An aspartate on a helix of the target, a DUF5678 domain-containing protein, stood out in the binding site, ringed by side chains from the antibody's CDR-H2 loop. Other acidic residues lay along the surface covered by the heavy chain, while the light chain covered a largely hydrophobic patch.

Target sequence: MKKIPKRFWEDVEWVRKYCSELTAKYPDQWVAIFNKQVIAADEDLGKVEDIAKAKIHEEPIHVIFLDSGLYVY

Starting antibody Fv: VH: EVQLVESGGGLVQPGGSLRLSCAASGFTFSSYFMNWVRQAPGKGLEWVSWISQRGITTYYADSVKGRFTISRDNAKNSLSLQMNSLRDEDTAVYYCARMYHKRRELGMDVWGQGTTVTVSS VL: DIQMTQSPSSVSASVGDRVTITCRASQGILDYLAWYQQKPGKAPKFLIYAASFLVSGVPSRFSGSGSGTDFTLTISSLQPEDFATYYCLQHIIYPYTFGGGTKVEIK

The predicted pose of the binder on its target:
């Protein structure tokens, strides 16, 4: 079983920490996160996955939907 | 009516090959991710593979990586799974499934009825 | 890979009973969890997305809860058509992984 790299979980935590700013910038969009950066954003998950695959050759890449109704505190 | 129909299952010896097909109708096929999910007799569901709308991005379960190839032909509304170097543990019902992915709703919302692959001496 | 553990593996229940099924992830998966229902000889049916949201057309007696590692599916008043096997699926990281399933049977 492959171990999930620390980078992936750091990206997950980074999104949690900056959720409000990220959701304000990318409302109601899928985003791909790599090394604490948004590397793709689109309403369509498939475009995000394809763009992320083209840019980054390392797995895994964190992909999450930024819901303006759920991430606003 | 939204429909997925699998075909191409059968009996094959270990080390053999099969190509599964999935015919889609009643929706814009090119707008959806597609999956293969399998279920061995008396066992649970196992996700096998996934392909993006344009076929650019694919992912595989570790158990099939290097042996199976997912592909799609959007002009023909067709999903395929090429299965090579088949093993006894690949014996299962194989489902194709459409991935719904709008906003936060993500899941396999339309499934075929499955096609059976039996790998046996 | 993220391992999904379902419990119980089976439950015997009567019509009208409240049934609770659990699913535990080996690592935190946020709310990236779906629930599926499967009847014998049939393909699975999509029930719950994002841990707690009902798919359109799913009866309100179904509910999901949880985030992180611990999730539940609850059927508030079991109906004859609910006797089936239920699977959770995580989709935070590839490969996607199903739980082992929980079979709900007639007592």
């Amino acid at each position: 079983m492959k171990k999930i790299p620390k980078r992936f979980w750091e990206d997950v935590e980074w999104v949690r920490k900056y959720c409000s700013e990220l959701t304000a910038k990318y409302p109601d969009q899928w985003v791909a996160i790599f090394n604490k950066q948004v590397i793709a954003a689109d309403e369509d998950l498939g475009k995000v996955e394809d763009i992320a695959k083209a840019k980054i050759h390392e797995e895994p890449i964190h992909v999450i939907f930024l819901d303006s109704g759920l991430y606003v505190y | 009516e939204v429909q997925l129909v699998e075909s191409g299952g059968g009996l094959v010896q270990p080390g053999g090959s099969l190509r599964l097909s999935c015919a889609a109708s009643g929706f814009t096929f090119s707008s959806y991710f597609m999956n293969w999910v399998r279920q061995a007799p008396g066992k649970g569901l196992e996700w096998v593979s996934w392909i993006s709308q344009r076929g650019i991005t694919t992912y595989y379960a570790d158990s099939v990586k290097g042996r199976f190839t997912i592909s799609r032909d959007n002009a023909k509304n067709s999903l395929s799974l090429q299965m090579n170097s088949l093993r006894d543990e690949d014996t299962a019902v194989y489902y194709c499934a459409r991935m719904y992915h709008k906003r936060r709703e993500l899941g396999m919302d339309v499934w075929g009825q499955g096609t059976t692959v039996t790998v046996s001496s | 890979d993220i391992q999904m553990t379902q419990s119980p593996s089976s439950v015997s229940a009567s019509v009208g009973d409240r049934v609770t099924i659990t699913c535990r992830a080996s690592q935190g998966i946020l709310d990236y969890l779906a629930w599926y229902q499967q009847k014998p000889g049939k393909a699975p049916k999509f029930l719950i997305y994002a841990a707690s949201f009902l798919v359109s057309g799913v009866p309100s007696r179904f509910s999901g809860s949880g985030s992180g590692t611990d999730f539940t599916l609850t059927i508030s008043s079991l109906q004859p058509e609910d006797f089936a096997t239920y699977y959770c699926l995580q989709h935070i990281i590839y490969p996607y992984t199903f739980g082992g399933g929980t079979k709900v049977e007639i007592k």

All structures and effects on binding described here came from computation, not experiment. Antibody residues carry the prefix H: (heavy) or L: (light), target residues have no prefix, and numbering runs sequentially along each chain. Each design was compared with the parent sequence, the best one found up to that point.

## Design 1: H:F33Y

H:F33Y was judged neutral for predicted binding. In CDR-H1, the phenylalanine lay against L45 and G46 of the target helix. Tyrosine kept only the L45 contact, and its hydroxyl apparently offered no advantage. The parent sequence was retained.

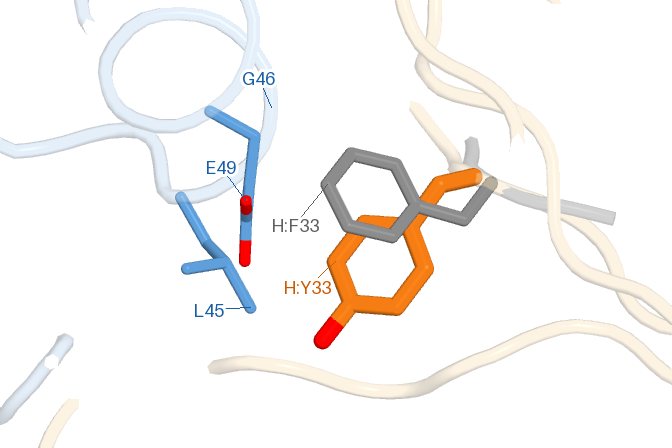
H:F33Y beside L45, G46 and E49, with the old side chain in gray, the new one in orange and target residues in blue. The close-ups each come from a single predicted structure, whose polar contacts are dashed; the text counts only contacts that most of the models share.

## Design 2: H:T58A

Evaluating H:T58A suggested unchanged binding in the model. Threonine and alanine alike only grazed K53 from this CDR-H2 position, so there was probably little to lose. A salt bridge appeared elsewhere, between H:D62 and K2, but the change was not kept.

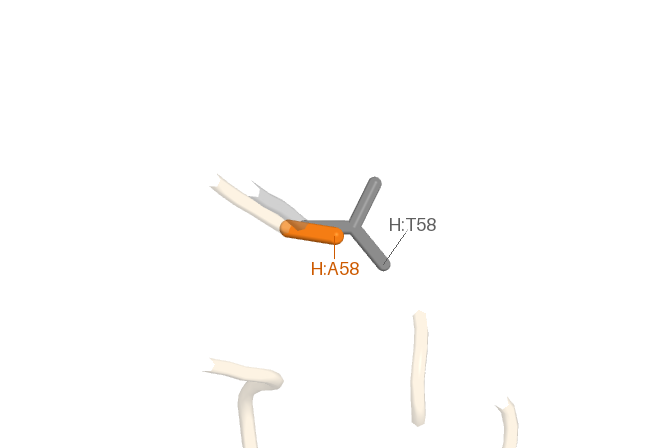
H:T58A, with no target residue near enough to be drawn.

## Design 3: H:T58R

The modeled complex indicated that H:T58R bound about as well as the parent sequence. Arginine might seem suited to an acidic target, but here it found no carboxylate and merely brushed K53. Threonine stayed.

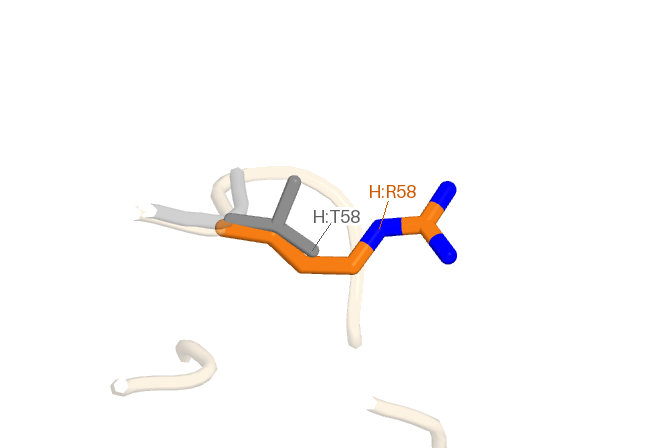
H:T58R, with no target residue within drawing range.

## Design 4: L:L30I

In essence, L:L30I moved predicted binding neither up nor down. The CDR-L1 leucine rested against V12, whereas isoleucine made only glancing contact with V12 and I64. A close fit seemed unimportant here, and leucine was retained.

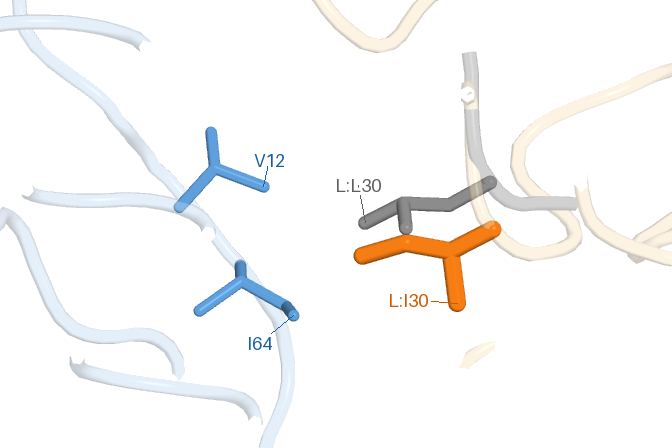
L:L30I near target V12 and I64.

## Design 5: L:Q27W

What L:Q27W did to predicted binding was essentially nothing. Both glutamine and tryptophan leaned on W9 from CDR-L1, and the larger ring gained no new partner. Elsewhere, the salt bridge from H:R54 to D50 disappeared. The change was set aside.

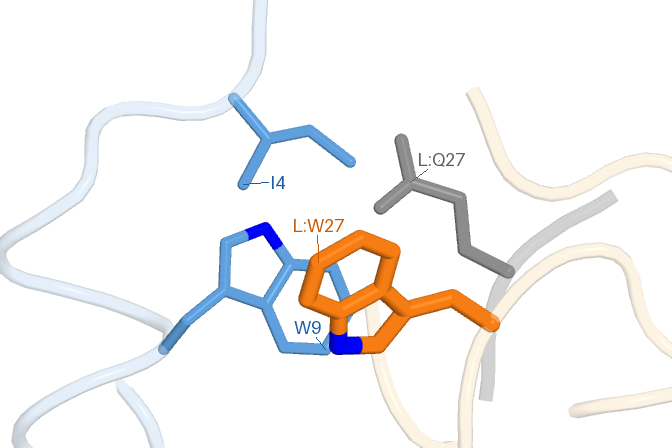
L:Q27W beside target I4 and W9.

## Design 6: H:R103I and H:R104K

H:R103I with H:R104K counted as a loss for predicted binding. In the parent sequence, both CDR-H3 arginines lay against F65 and formed salt bridges with D67, while H:R103 also paired with D28. The variant could not be placed reliably on the target. Disrupted charge pairing was a plausible cause, but neither change could be blamed alone, and both were dropped.

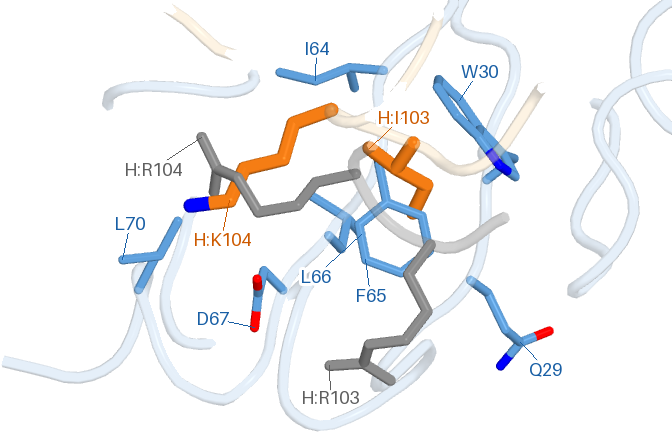
H:R103I and H:R104K laid onto the parent sequence's pose, near target residues including W30, F65, D67 and L70.

## Design 7: H:T57Y

Assessment of H:T57Y predicted far poorer binding. The CDR-H2 threonine sat against E49 and hydrogen-bonded to D50. The variant gave no dependable pose, so its contacts were unknown, but a bulky ring probably could not fit where the short side chain met the helix. Threonine was kept.

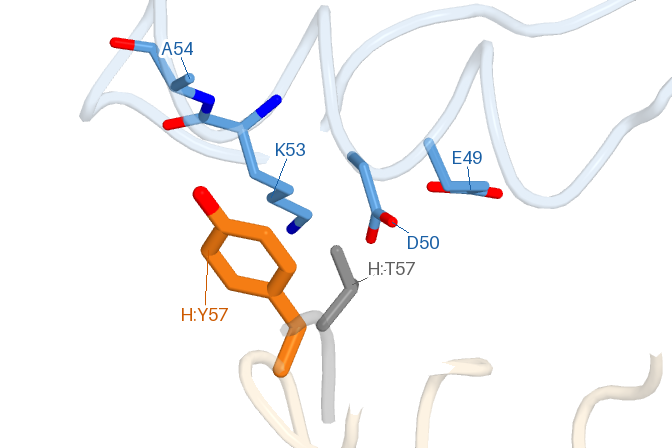
H:T57Y beside target E49, D50, K53 and A54.

## Design 8: H:R104E

Modeling suggested that H:R104E greatly loosened binding relative to the parent sequence. Arginine had contacted F65 and L70 while pairing with D67. Glutamate would put negative charge beside that aspartate, making repulsion a likely explanation, although no trustworthy structure emerged to show it. The change was discarded.

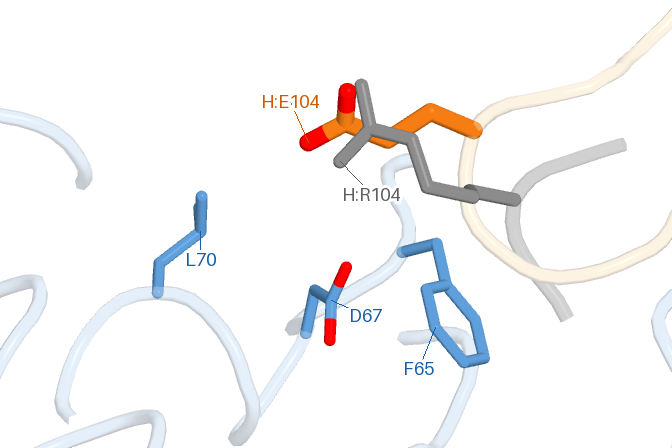
H:R104E near target F65, D67 and L70.

## Design 9: H:T58Y

On balance, H:T58Y left predicted binding where it was. The faint contact with K53 became a hydrogen bond through the antibody's backbone, without evident benefit. Small, charged and aromatic replacements had now behaved alike, suggesting that this side chain contributed little. The parent sequence stood.

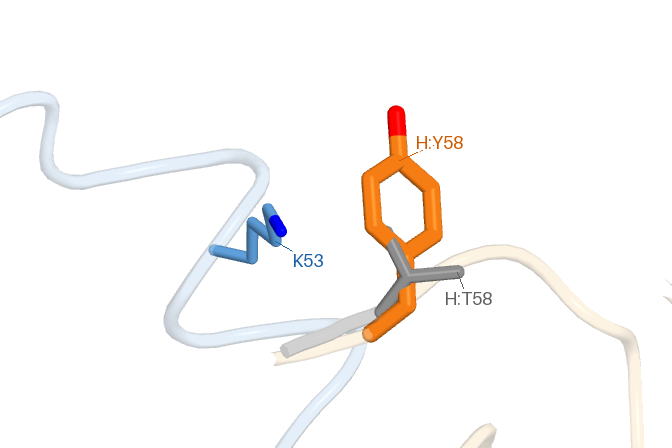
H:T58Y next to target K53.

## Design 10: H:L106V and L:I93W

The predicted effect of H:L106V with L:I93W was to reduce binding sharply. H:L106 had only skimmed W30 and L45, whereas L:I93 in CDR-L3 nestled among I4, F8 and P60. The variant's placement was uncertain. Tryptophan may have overfilled that hydrophobic patch, but the changes were not tested separately, and neither was kept.

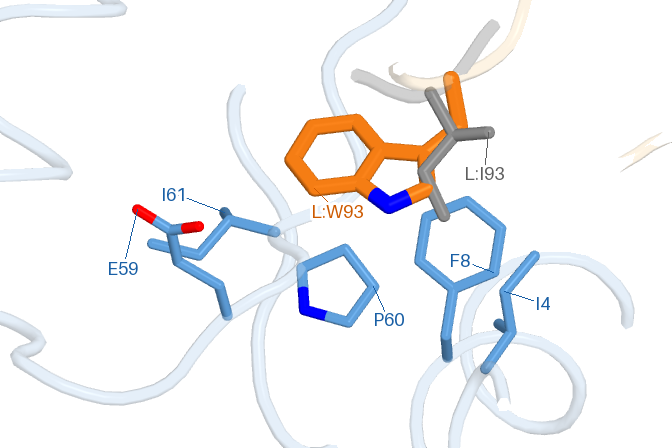
L:I93W among target I4, F8, E59, P60 and I61.

## Design 11: H:Y59N

H:Y59N rated as neutral for predicted binding. The CDR-H2 tyrosine lightly touched E49 and E59, and asparagine just reached E59. H:F33 gained contact with E49, while the H:R54 salt bridge to D50 and the L:Y32 hydrogen bond to the F65 backbone were lost. These shifts were either minor or offsetting, it seemed, and tyrosine remained.

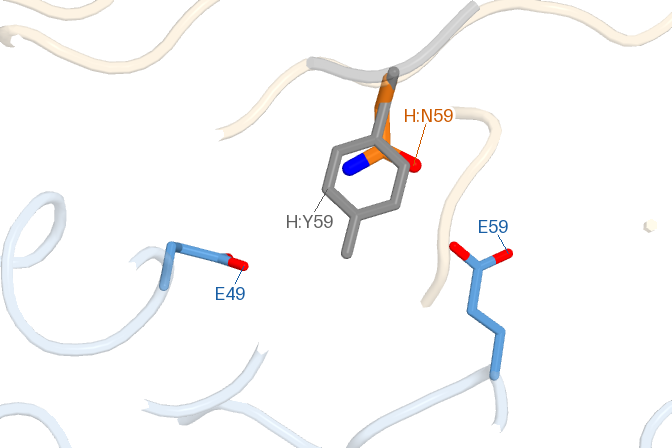
H:Y59N near target E49 and E59.

## Design 12: H:H101Q

Evaluating H:H101Q pointed to better predicted binding. The CDR-H3 histidine had simply rested on L45. Glutamine kept that contact, reached W30 and hydrogen-bonded to the backbone of E43 and L45. Its flexible amide probably met those main-chain groups more easily than a rigid ring could.

Nearby, H:R103 gained a backbone hydrogen bond to W30, H:L106 settled against L45 and L:Y32 against W30, although the salt bridge from H:R54 to D50 was lost. This design became the parent sequence.

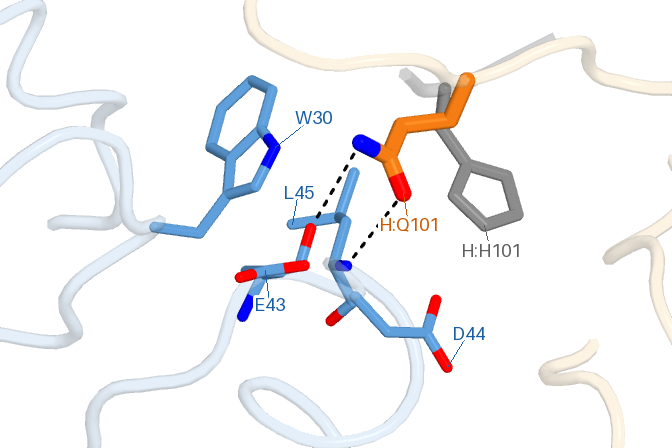
H:H101Q with target W30, E43, D44 and L45.

## Design 13: L:Y32E and L:I93V

The modeled complex suggested that L:Y32E with L:I93V tightened binding. The CDR-L1 tyrosine had contacted W30 and I64 and hydrogen-bonded to the F65 backbone, whereas glutamate only grazed H62, V63 and I64. Valine held F8 and P60 but gave up I4. Meanwhile, L:I2 gained contact with I4 and W9, and L:Q3 with M1.

The local losses did not explain the improvement. The light chain may have settled more favorably at its N-terminus, but neither change could be credited alone. Both joined H:H101Q in the parent sequence.

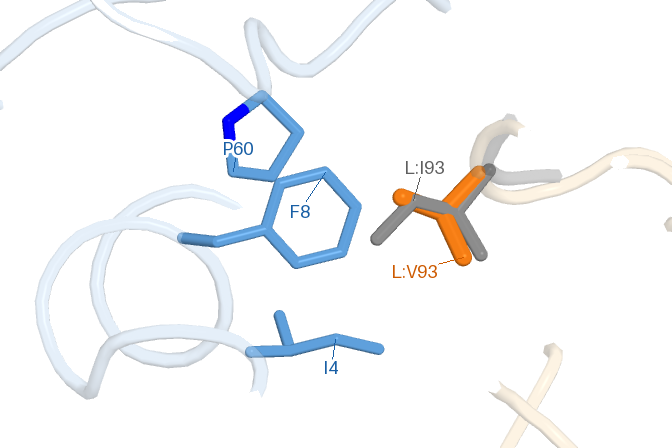
L:I93V beside target I4, F8 and P60.

## Design 14: H:S52N and L:Y94H

Together, H:S52N and L:Y94H pushed predicted binding steeply downward. Asparagine preserved the CDR-H2 serine's hydrogen bond to D50, but histidine lost the CDR-L3 tyrosine's bond to E49 and found no stable partner. Hydrogen bonds also vanished between the H:T57 backbone and D50, and between H:Q101 and the L45 backbone. The pair apparently unsettled the polar network along the helix and was rejected.

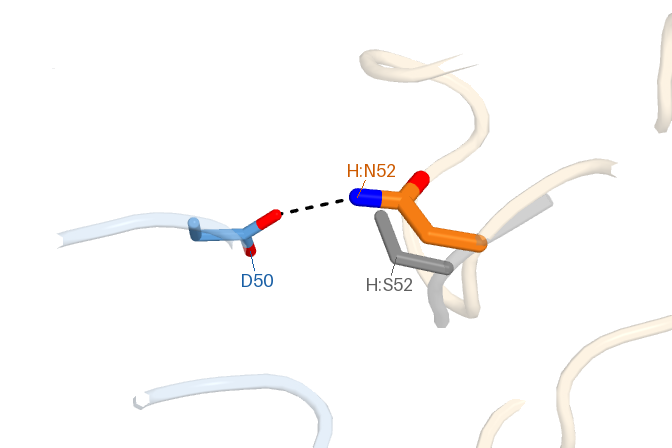
H:S52N next to target D50.

## Design 15: H:F33I

What H:F33I did to predicted binding was improve it. Isoleucine contacted L45 and G46 just as phenylalanine had, so the partners alone did not explain the gain. Since tyrosine had been neutral earlier, a smaller, branched side chain may have fitted the helix better than either ring. H:Y59 came to rest on E49, while H:R103 lost its backbone bond to W30 and L:Q3 left M1. The change entered the parent sequence.

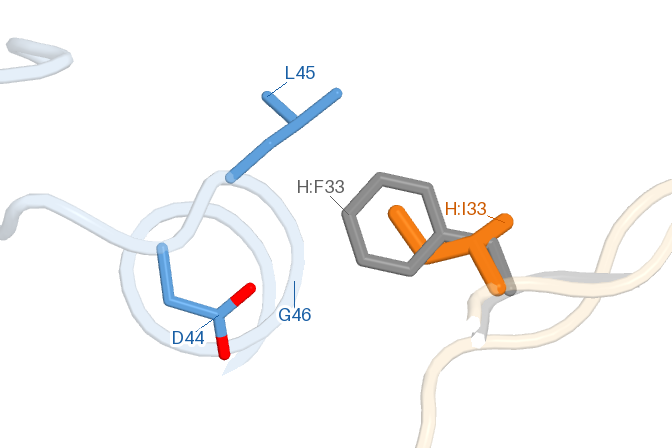
H:F33I beside target D44, L45 and G46.

## Design 16: H:R54S

H:R54S was best described as neutral for predicted binding. By now this CDR-H2 arginine scarcely reached D50. Serine made a hydrogen bond to it, but the main-chain bond between L:D1 and K2 was lost, perhaps canceling any benefit. Arginine was retained.

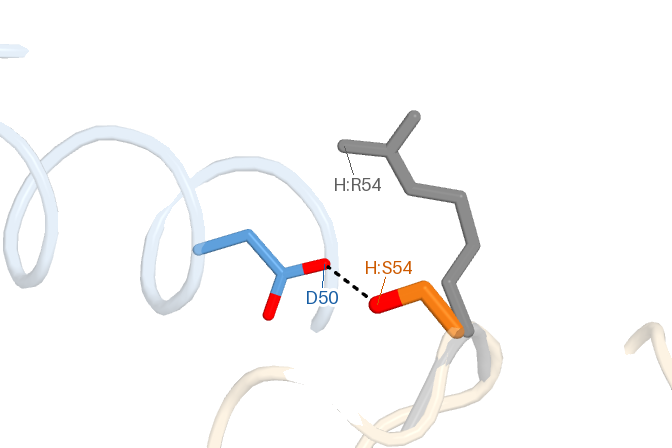
H:R54S next to target D50.

## Design 17: H:S52N

Assessing H:S52N alone predicted poorer binding. Like serine, asparagine hydrogen-bonded to D50. It also pressed against G46 and bonded to its backbone, while H:I33 lost contact with that glycine, so the larger side chain may have crowded its neighbor. The milder loss than in design 14 hinted that L:Y94H had also done harm there, although the parent sequences differed. Serine stayed.

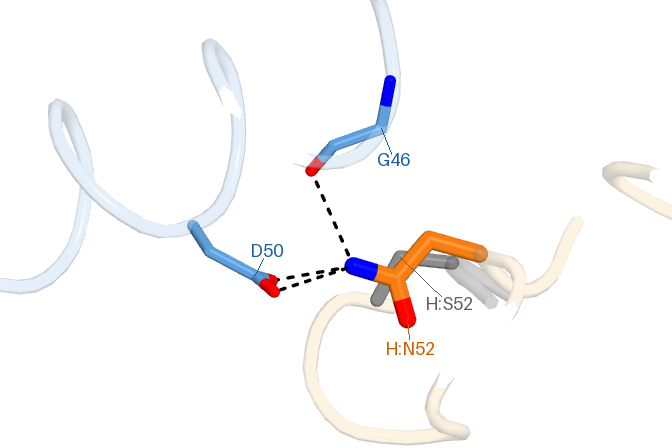
H:S52N with target G46 and D50.

## What the target favored

The best sequence was design 15, which carried H:F33I, H:H101Q, L:Y32E and L:I93V. It was predicted to bind far better than the starting antibody, and its interface was modeled with confidence.

Final sequence: VH: EVQLVESGGGLVQPGGSLRLSCAASGFTFSSYIMNWVRQAPGKGLEWVSWISQRGITTYYADSVKGRFTISRDNAKNSLSLQMNSLRDEDTAVYYCARMYQKRRELGMDVWGQGTTVTVSS VL: DIQMTQSPSSVSASVGDRVTITCRASQGILDELAWYQQKPGKAPKFLIYAASFLVSGVPSRFSGSGSGTDFTLTISSLQPEDFATYYCLQHIVYPYTFGGGTKVEIK

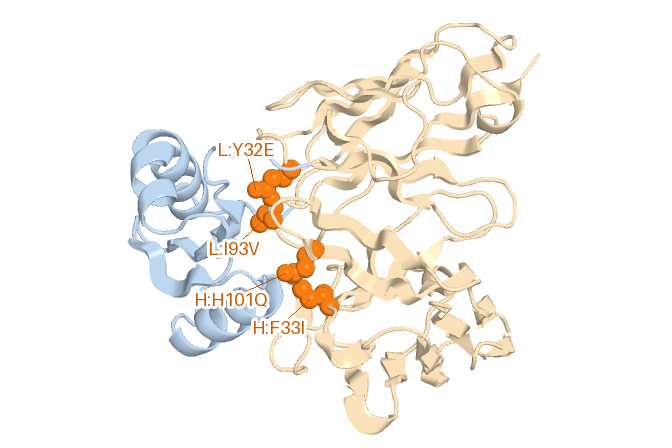
The whole final complex, with the target in pale blue, the antibody in pale orange and side chains differing from the start as orange spheres.

Along the helix bearing L45, E49 and D50, the predictions favored close fit and well-placed hydrogen bonds. H:I33 supplied a branched hydrophobic surface for L45 and G46, and H:Q101 offered an amide to D44 and the neighboring backbone. The small hydroxyl side chains of H:S52 and H:T57 suited D50, while L:Y94 reached E49.

Elsewhere, the predictions favored retaining H:R103 and H:R104, which lay across F65 and between them paired with D28 and D67. A compact aliphatic residue such as L:V93 appeared to suit I4, F8 and P60, although that position was only tested in paired changes, and valine's contribution could not be separated from that of L:E32.

The changes to avoid, according to the models, were added bulk at H:S52 or H:T57, negative charge at H:R104, and possibly a large ring at L:V93 or histidine at L:Y94. The replacements tried at H:R54, H:T58, H:Y59, L:Q27 and L:L30 made little predicted difference, even when they added a hydrogen bond.